The binder covered a largely helical surface of a YebG family protein from Desulfobacterales: a helix with an exposed hydrophobic patch, an acidic helix, the loop joining them, and a neighbouring stretch of loop and strand.

Target sequence: MAVEVRYHVIRNGKEVGMYTSKKEADEHDKMLDIAEKLFVFIGKAENVDIKEDSLDELTVYLSRNREEVIRILKNIKPKMPQAKAAASGIDDDKKAEDKPGKGKKK

Starting antibody Fv: VH: QVQLQQPGAELVKPGASVKLSCKASGYTETMLFMHWVKQRPGRGLEWIGRINLGNGNTKYNEKFKSKATLTVDKPSSTAYMQLSSLTSEDSAVYYCARIFYFGGIYKEYWGQGTTLTVSS VL: QAVVTQESALTTSPGETVTLTCRSSTGAVTTSNSANWVQEKPDHLFTGLIGGTNIRAPGVPARFSGSLIGDKAALTITGAQTEDEAIYFCALDDGNTWVFGGGTKLTVL

Predicted starting complex, target first:
């Protein structure tokens, strides 16, 4: 029996996540910080009328997927699947050309 | 720490207009909407409308579109509801309320209400 | 416009489980209606209990829970206490307009 350590992510007095890794808890907390900024940003859009709980769900989704959102905003092709990239890394390095964030022409 | 301050009472004559205030303190940027609710004894609660404090967009219950006008003064963090062409049917307690939704967390804050009496 | 219907009154006893319901005239209540439950105590003391169908507000006792049961939104009080005696309103969002139910007077004897 070892000592067990738990990391709780707390927002406005309520637990929203619990982890055994500080890194995972910190990542969740960062995701919520970014989601909050997106919430305020989108919520002020003049021609957008989204009810509060739907806006929360949307901005959490965007923050959780922010790597892909950034690629979309930069008009970069979709990211290669992780399993496919790992398999091709065994035999050649052709996937460097297929990693849009590392594209040679840009 | 979020507080919504409303005047306790207003007395007005039929046919007049009144502007009810709701001053927010403890404001956070994620509290985008101010809602307004009417309560008459034995008639429950009626949602009048909401205003987005960030962009001024409003939504109204169809029943109240010709009766109520929602505005906001951003510098003072004060929301207003103007009621026009007052009749005895407008005598009620009027509440402002804010709903916080963020990160899967929900919280409501209610003002104490303004009792409006329309009397000749 | 939707009509939202609640039981007018319910009676329970300390320790019992009681369920309040909230029905819409326009059809089954779903999560898109964002059912909201508010408690009113004397002198117009309103406390938001549940929002988004099932999200309990911070500080609200765990005995309060929100759900969908059949075609209705439901507020369940598991182990009712005497201080739970109050009027309970539900509100449903039917697109861009909130509609309140008539309220349920809960008596705890």
């Amino acid at each position: 029996m070892a000592v067990e350590v738990r990391y709780h992510v707390i927002r406005n007095g309520k637990e929203v996540g619990m982890y055994t890794s500080k890194k995972e808890a910190d990542e969740h907390d960062k995701m919520l910080d970014i989601a909050e900024k997106l919430f305020v940003f989108i919520g002020k859009a003049e021609n957008v009328d989204i009810k509060e709980d739907s806006l929360d769900e949307l901005t959490v989704y965007l923050s959780r997927n922010r790597e892909e959102v950034i690629r979309i905003l930069k008009n970069i092709k979709p990211k290669m699947p992780q399993a496919k990239a790992a398999a091709s890394g065994i035999d050649d390095d052709k996937k460097a050309e297929d990693k849009p964030g590392k594209g040679k022409k840009k | 720490q979020v507080q919504l301050q409303q005047p306790g009472a207003e007395l007005v004559k039929p046919g007049a207009s009144v502007k009810l205030s709701c001053k927010a303190s403890g404001y956070t940027e994620t509290m985008l909407f101010m809602h307004w609710v009417k309560q008459r004894p034995g008639r429950g609660l009626e949602w009048i409308g909401r205003i987005n404090l960030g962009n001024g967009n409003t939504k109204y219950n169809e029943k109240f579109k010709s009766k109520a006008t929602l505005t906001v003064d951003k510098p003072s963090s004060t929301a207003y509801m103007q009621l026009s062409s007052l009749t005895s049917e407008d005598s009620a307690v009027y509440y402002c309320a804010r709903i916080f939704y963020f990160g899967g967390i929900y919280k409501e804050y209610w003002g104490q209400g303004t009792t409006l009496t329309v009397s000749s | 416009q939707a009509v939202v219907t609640q039981e007018s009154a319910l009676t329970t006893s300390p320790g019992e489980t009681v369920t309040l319901t909230c029905r819409s005239s326009t059809g089954a209540v779903t999560t898109s209606n964002s059912a909201n439950w508010v408690q009113e105590k004397p002198d117009h003391l309103f406390t938001g209990l549940i929002g988004g169908t099932n999200i309990r507000a911070p500080g609200v006792p765990a005995r309060f829970s929100g759900s969908l049961i059949g075609d209705k939104a439901a507020l369940t009080i598991t182990g009712a206490q005497t201080e739970d005696e109050a009027i309970y309103f539900c509100a449903l969002d039917d697109g861009n307009t909130w509609v309140f139910g008539g309220g349920t007077k809960l008596t705890v004897l």

Structures and outcomes were computed rather than measured, with each effect based on a prediction model's score for the interface. Numbering is sequential along each chain and follows no antibody scheme.

Initially, the heavy chain lay across target Phe39 and reached Asn12, Asp49 and Asp56, while the light chain met target Lys14, Lys51 and Asp53. Each trial was compared with the best design so far, termed the parent sequence.

In trial 1, light-chain N33Q left the score essentially unchanged. Both amides only grazed target Lys51, so the extra methylene added no interaction.

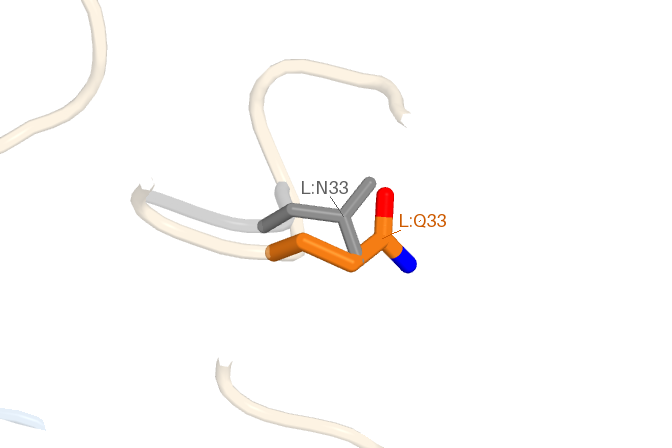
Light-chain N33Q, with the old side chain gray and the new one orange; target residues, blue in close-ups, are too distant to appear here. The close-ups each come from a single predicted structure, whose polar contacts are dashed; some don't hold up in repeat predictions, and the text doesn't count them.

Trial 2 combined heavy-chain I99T with light-chain I55R and was superior by the score. Neither isoleucine had made much contact. Heavy-chain Thr99 now hydrogen-bonded to target Glu52, while light-chain Arg55, in CDR-L2, formed salt bridges with target Asp56 and Glu57 and a hydrogen bond to the Asp53 backbone. Light-chain Asp93 lost its salt bridge to target Lys51. Polar partners for the acidic helix plausibly outweighed that loss, although the trial did not separate the substitutions. Both were carried forward.

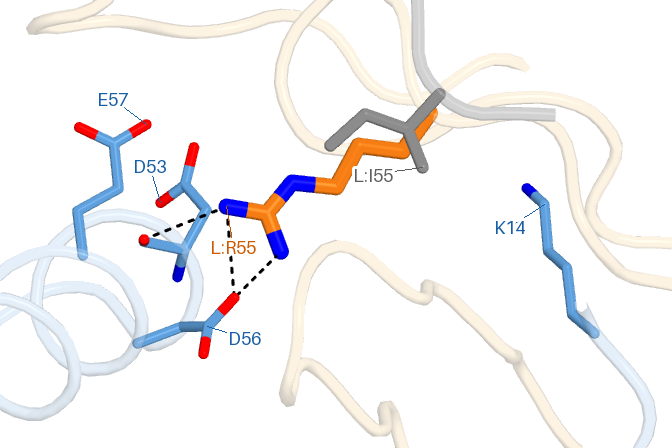
Light-chain I55R with target Lys14, Asp53, Asp56 and Glu57.

Heavy-chain T30V, in trial 3, scored on a par with the parent sequence and was not kept. Valine rested against target Glu36 and Phe39 as threonine had, suggesting that this CDR-H1 contact did not need the hydroxyl.

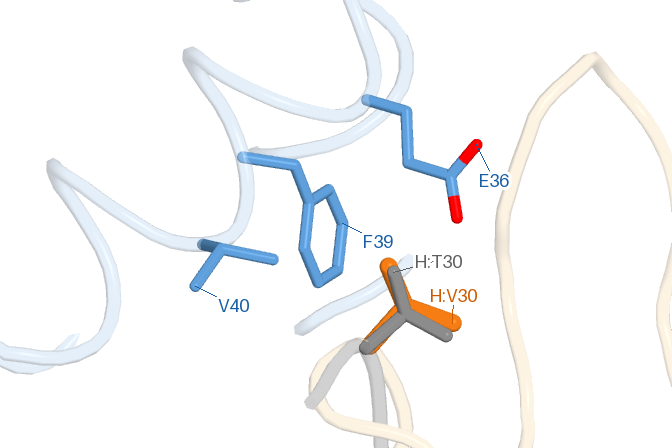
Heavy-chain T30V with target Glu36, Phe39 and Val40.

Trial 4 paired heavy-chain F102L with light-chain D94T, and the score was about the same. In CDR-H3, leucine retained contact with target Glu36 and Phe39 but no longer reached Leu32 or Ala35. Light-chain position 94 gave up only a marginal contact with target Lys51. A smaller hydrophobic residue thus seemed tolerable on the patch, but neither substitution was adopted.

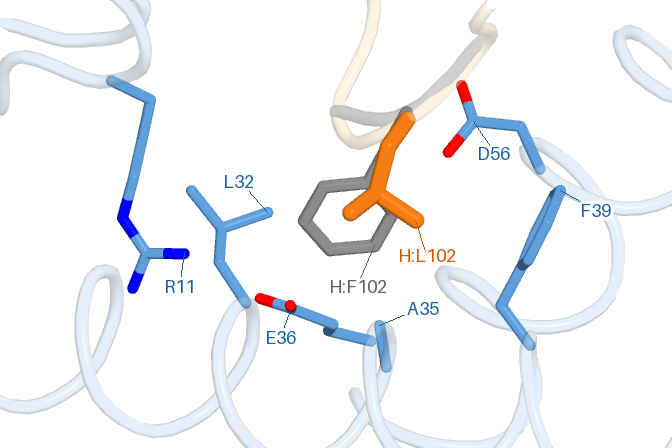
Heavy-chain F102L with target Leu32, Ala35, Glu36 and Phe39.

In trial 5, light-chain R55Y was inferior by the score. Tyrosine merely brushed target Asp56 and Glu57, forfeiting the salt bridges and the hydrogen bond to the Asp53 backbone. This single substitution supported a role for positive charge beside the acidic helix, and arginine stayed.

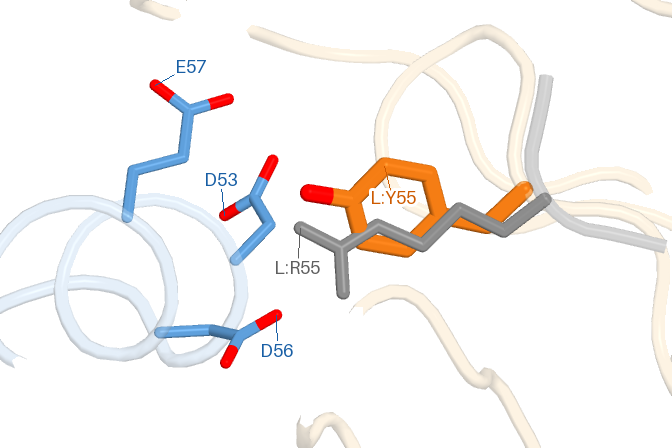
Light-chain R55Y with target Asp53, Asp56 and Glu57.

Heavy-chain G104S and light-chain S34R, together in trial 6, gave an inferior score and were discarded. Heavy-chain Ser104 lacked the backbone hydrogen bond that glycine had made to target Asp56. Light-chain Arg34 lost the serine's hydrogen bonds to target Lys51 and Asp53 and brought a positive charge near that lysine. Either change could have been responsible.

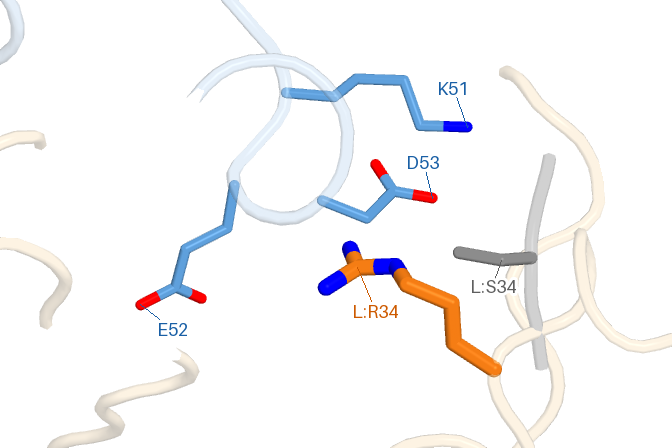
Light-chain S34R with target Lys51, Glu52 and Asp53.

Trial 7 introduced heavy-chain F100Y, which proved superior by the score. Phenylalanine had simply leaned on target Asn12, whereas tyrosine hydrogen-bonded to it. The hydroxyl probably supplied a partner for this polar loop residue while preserving the ring. Tyr100 entered the parent sequence.

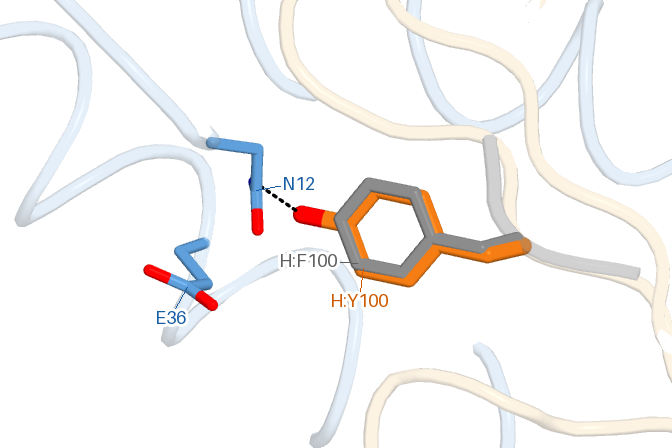
Heavy-chain F100Y with target Asn12 and Glu36.

With heavy-chain G54Y and K107Q, trial 8 was superior to the parent sequence by the score. In CDR-H2, Tyr54 lay against target Lys44, which glycine had scarcely reached; an aromatic ring can cover the aliphatic stem of a lysine. Gln107 gave up a hydrogen bond to target Asn12. Elsewhere, heavy-chain Asn57 gained a hydrogen bond to the target Glu46 backbone, and light-chain Asp93 recovered its salt bridge with target Lys51. Both substitutions were retained, their separate contributions unresolved.

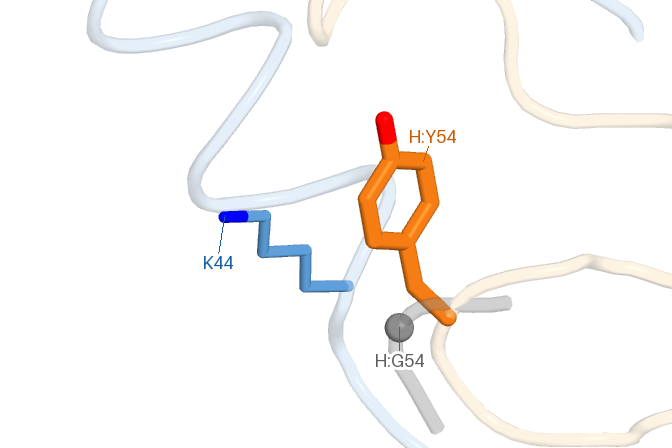
Heavy-chain G54Y with target Lys44.

In trial 9, heavy-chain N52D was markedly inferior by the score and was rejected. Asn52 had hydrogen-bonded to the backbone of target Gly43. The variant could not be placed reliably, so its contacts were unknown. One possible explanation is that aspartate, lacking the amide donor, could not pair with a backbone carbonyl.

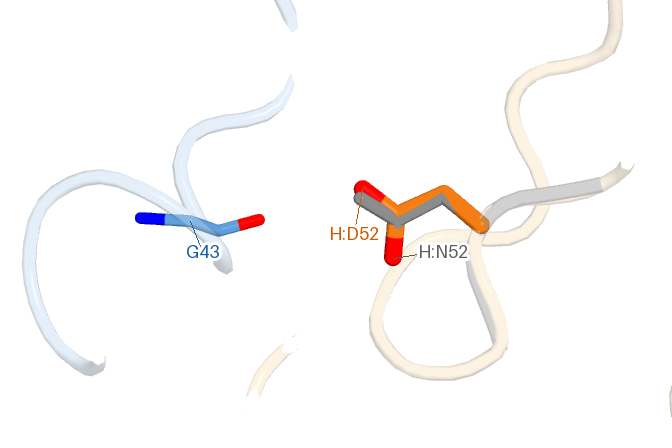
Heavy-chain N52D laid onto the earlier design's pose, with target Gly43.

Trial 10, comprising heavy-chain N55F and Y100K, produced a far inferior score. Phe55 lay along target Lys44, Ala45 and Glu46 but lost the hydrogen bond to the Ala45 backbone, and heavy-chain Asn52 and Asn57 also lost their bonds to the target backbone. Lys100 hardly reached target Asn12, which tyrosine had engaged. With both sites disturbed, neither substitution could be blamed alone, and neither was kept.

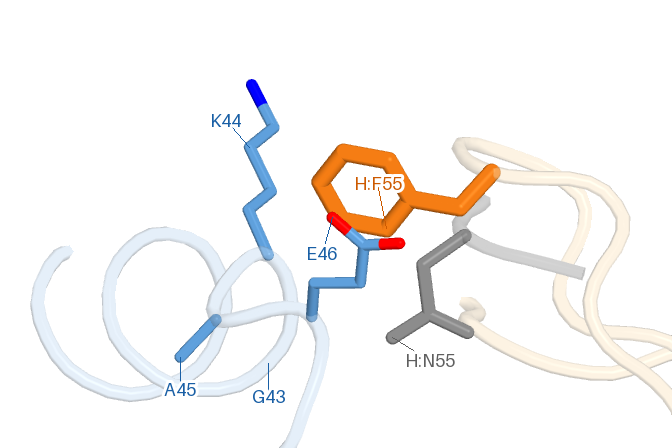
Heavy-chain N55F with target Gly43, Lys44, Ala45 and Glu46.

Light-chain S32E made no appreciable difference to the score in trial 11. Both residues hydrogen-bonded to target Lys51 through their own backbone, which may explain the indifference to the side chain. Serine remained.

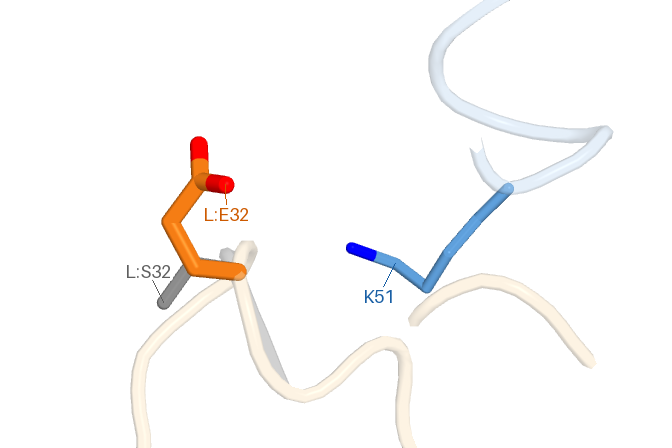
Light-chain S32E with target Lys51.

In trial 12, heavy-chain R50N with K59Y was greatly inferior by the score. Arg50 and Lys59 had each formed a salt bridge with target Asp49. Asn50 made no stable contact, and Tyr59 offered packing and a hydrogen bond instead. Neutral groups apparently served this carboxylate less well, although the substitutions were not tested separately. The basic pair was preserved.

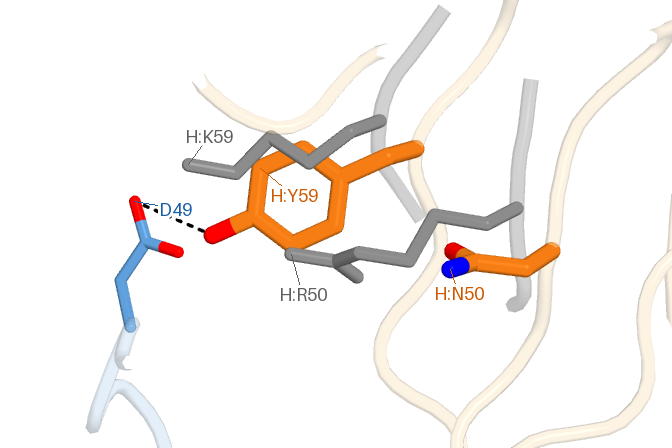
Heavy-chain K59Y and R50N with target Asp49.

Trial 13 tested heavy-chain F102K, which the score placed far below the parent sequence. Phenylalanine had spanned target Leu32, Ala35, Glu36 and Phe39. Lysine formed a salt bridge with Glu36 but left the hydrophobic residues and approached the like-charged target Arg11. Given the earlier tolerance of leucine, nonpolar coverage appeared more valuable here than an ion pair. Phenylalanine stayed.

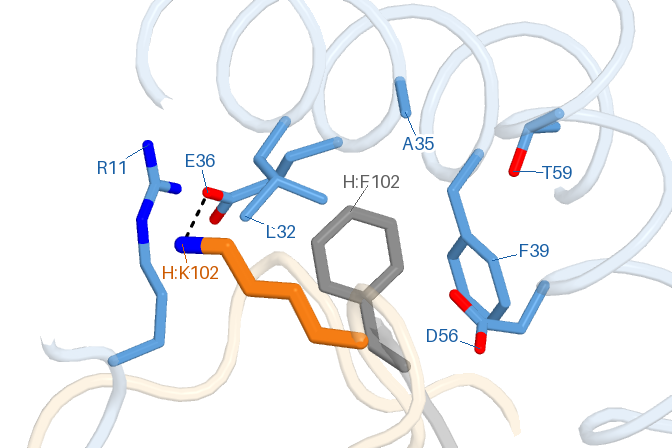
Heavy-chain F102K with target Arg11, Leu32, Ala35, Glu36 and Phe39.

Heavy-chain T30L and F102W were jointly inferior by the score in trial 14 and were dropped. Leu30 still touched target Glu36 and Phe39, and Trp102 covered the same patch as phenylalanine. Both side chains were larger, but the contacts did not explain the decline.

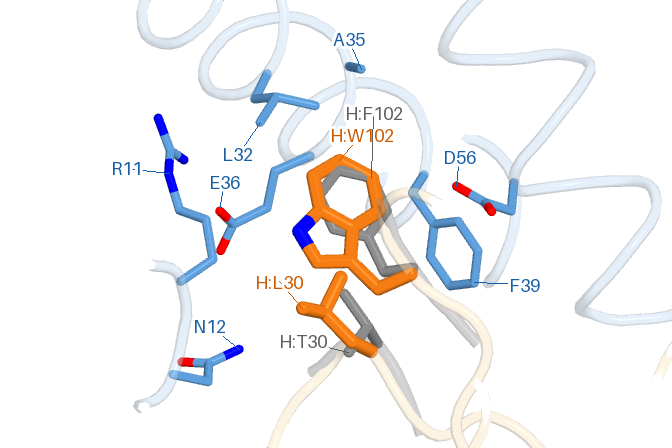
Heavy-chain F102W and T30L with target Leu32, Ala35, Glu36 and Phe39.

In trial 15, light-chain S34R alone was markedly inferior by the score. Arginine gained a salt bridge with target Asp53 but lost the serine's hydrogen bonds to Lys51 and Asp53. Hydrogen bonds from light-chain Arg55 to target Asp53 and from heavy-chain Leu32 to target Glu52 also disappeared. Together with trial 6, this suggested that a long cation fitted poorly here, and serine was kept.

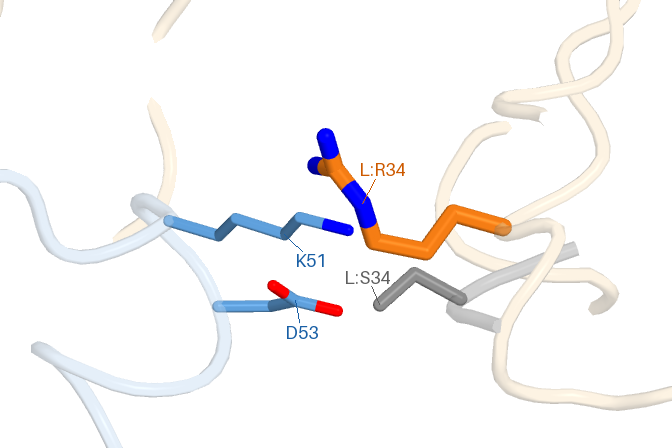
Light-chain S34R with target Lys51 and Asp53.

Trial 16 joined heavy-chain G103L to light-chain D93I and was far inferior by the score. Heavy-chain Leu103 kept the backbone hydrogen bond to target Asp56 and reached target Arg11 and Leu32, while heavy-chain Phe102 lost contact with the latter. Light-chain Ile93 still touched target Lys51 but could not form the salt bridge. Crowding, lost charge pairing or both may have contributed, and neither substitution was adopted.

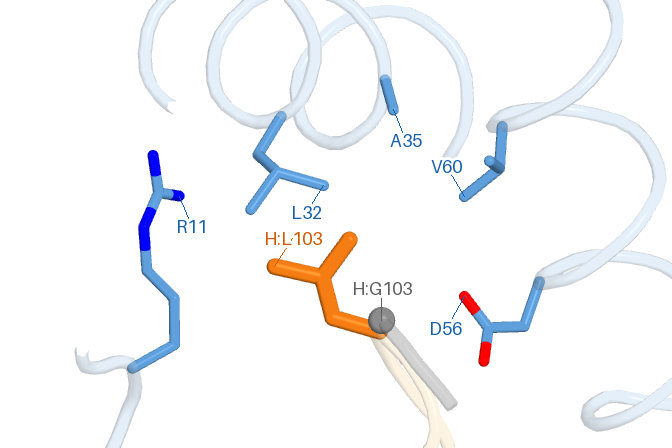
Heavy-chain G103L with target Arg11, Leu32, Ala35, Asp56 and Val60.

The best design overall came from trial 8 and carried heavy-chain G54Y, I99T, F100Y and K107Q with light-chain I55R. It was far superior to the start by the score, and its interface was predicted with moderate confidence.

Final sequence: VH: QVQLQQPGAELVKPGASVKLSCKASGYTETMLFMHWVKQRPGRGLEWIGRINLYNGNTKYNEKFKSKATLTVDKPSSTAYMQLSSLTSEDSAVYYCARTYYFGGIYQEYWGQGTTLTVSS VL: QAVVTQESALTTSPGETVTLTCRSSTGAVTTSNSANWVQEKPDHLFTGLIGGTNRRAPGVPARFSGSLIGDKAALTITGAQTEDEAIYFCALDDGNTWVFGGGTKLTVL

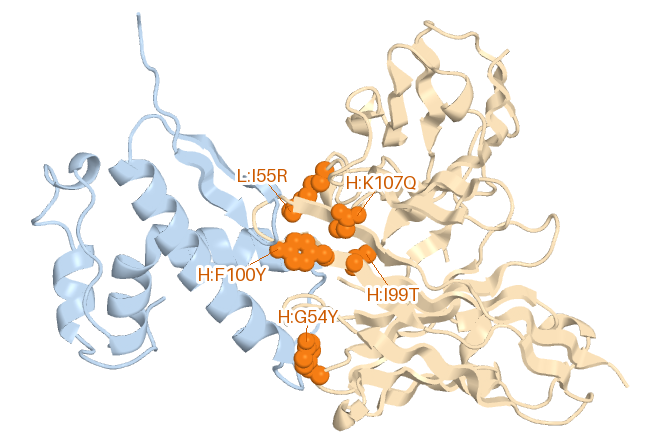
The final complex, with the target pale blue, the binder pale orange and side chains that differ from the start as orange spheres.

Against this target, the predictions favored charges placed at specific sites: light-chain Arg55 beside target Asp56 and Glu57 and, on evidence from paired substitutions, heavy-chain Arg50 and Lys59 at target Asp49 and light-chain Asp93 at target Lys51. They also favored neutral hydrogen-bonding side chains, namely heavy-chain Tyr100 at target Asn12, heavy-chain Asn52 at the target Gly43 backbone, and the small light-chain Ser34 at target Lys51 and Asp53. The patch around target Phe39 was best matched by a moderately sized hydrophobic residue, phenylalanine or apparently leucine, at heavy-chain position 102.

Less certainly, the predictions supported heavy-chain Tyr54 against target Lys44, heavy-chain Asn55 and Thr99 as polar partners for target Ala45 and Glu52, and glycines at heavy-chain positions 103 and 104 presenting their backbone to target Asp56. They argued against aspartate at heavy-chain position 52, lysine at heavy-chain position 102 and arginine at light-chain position 34, even though the latter two could form a new salt bridge.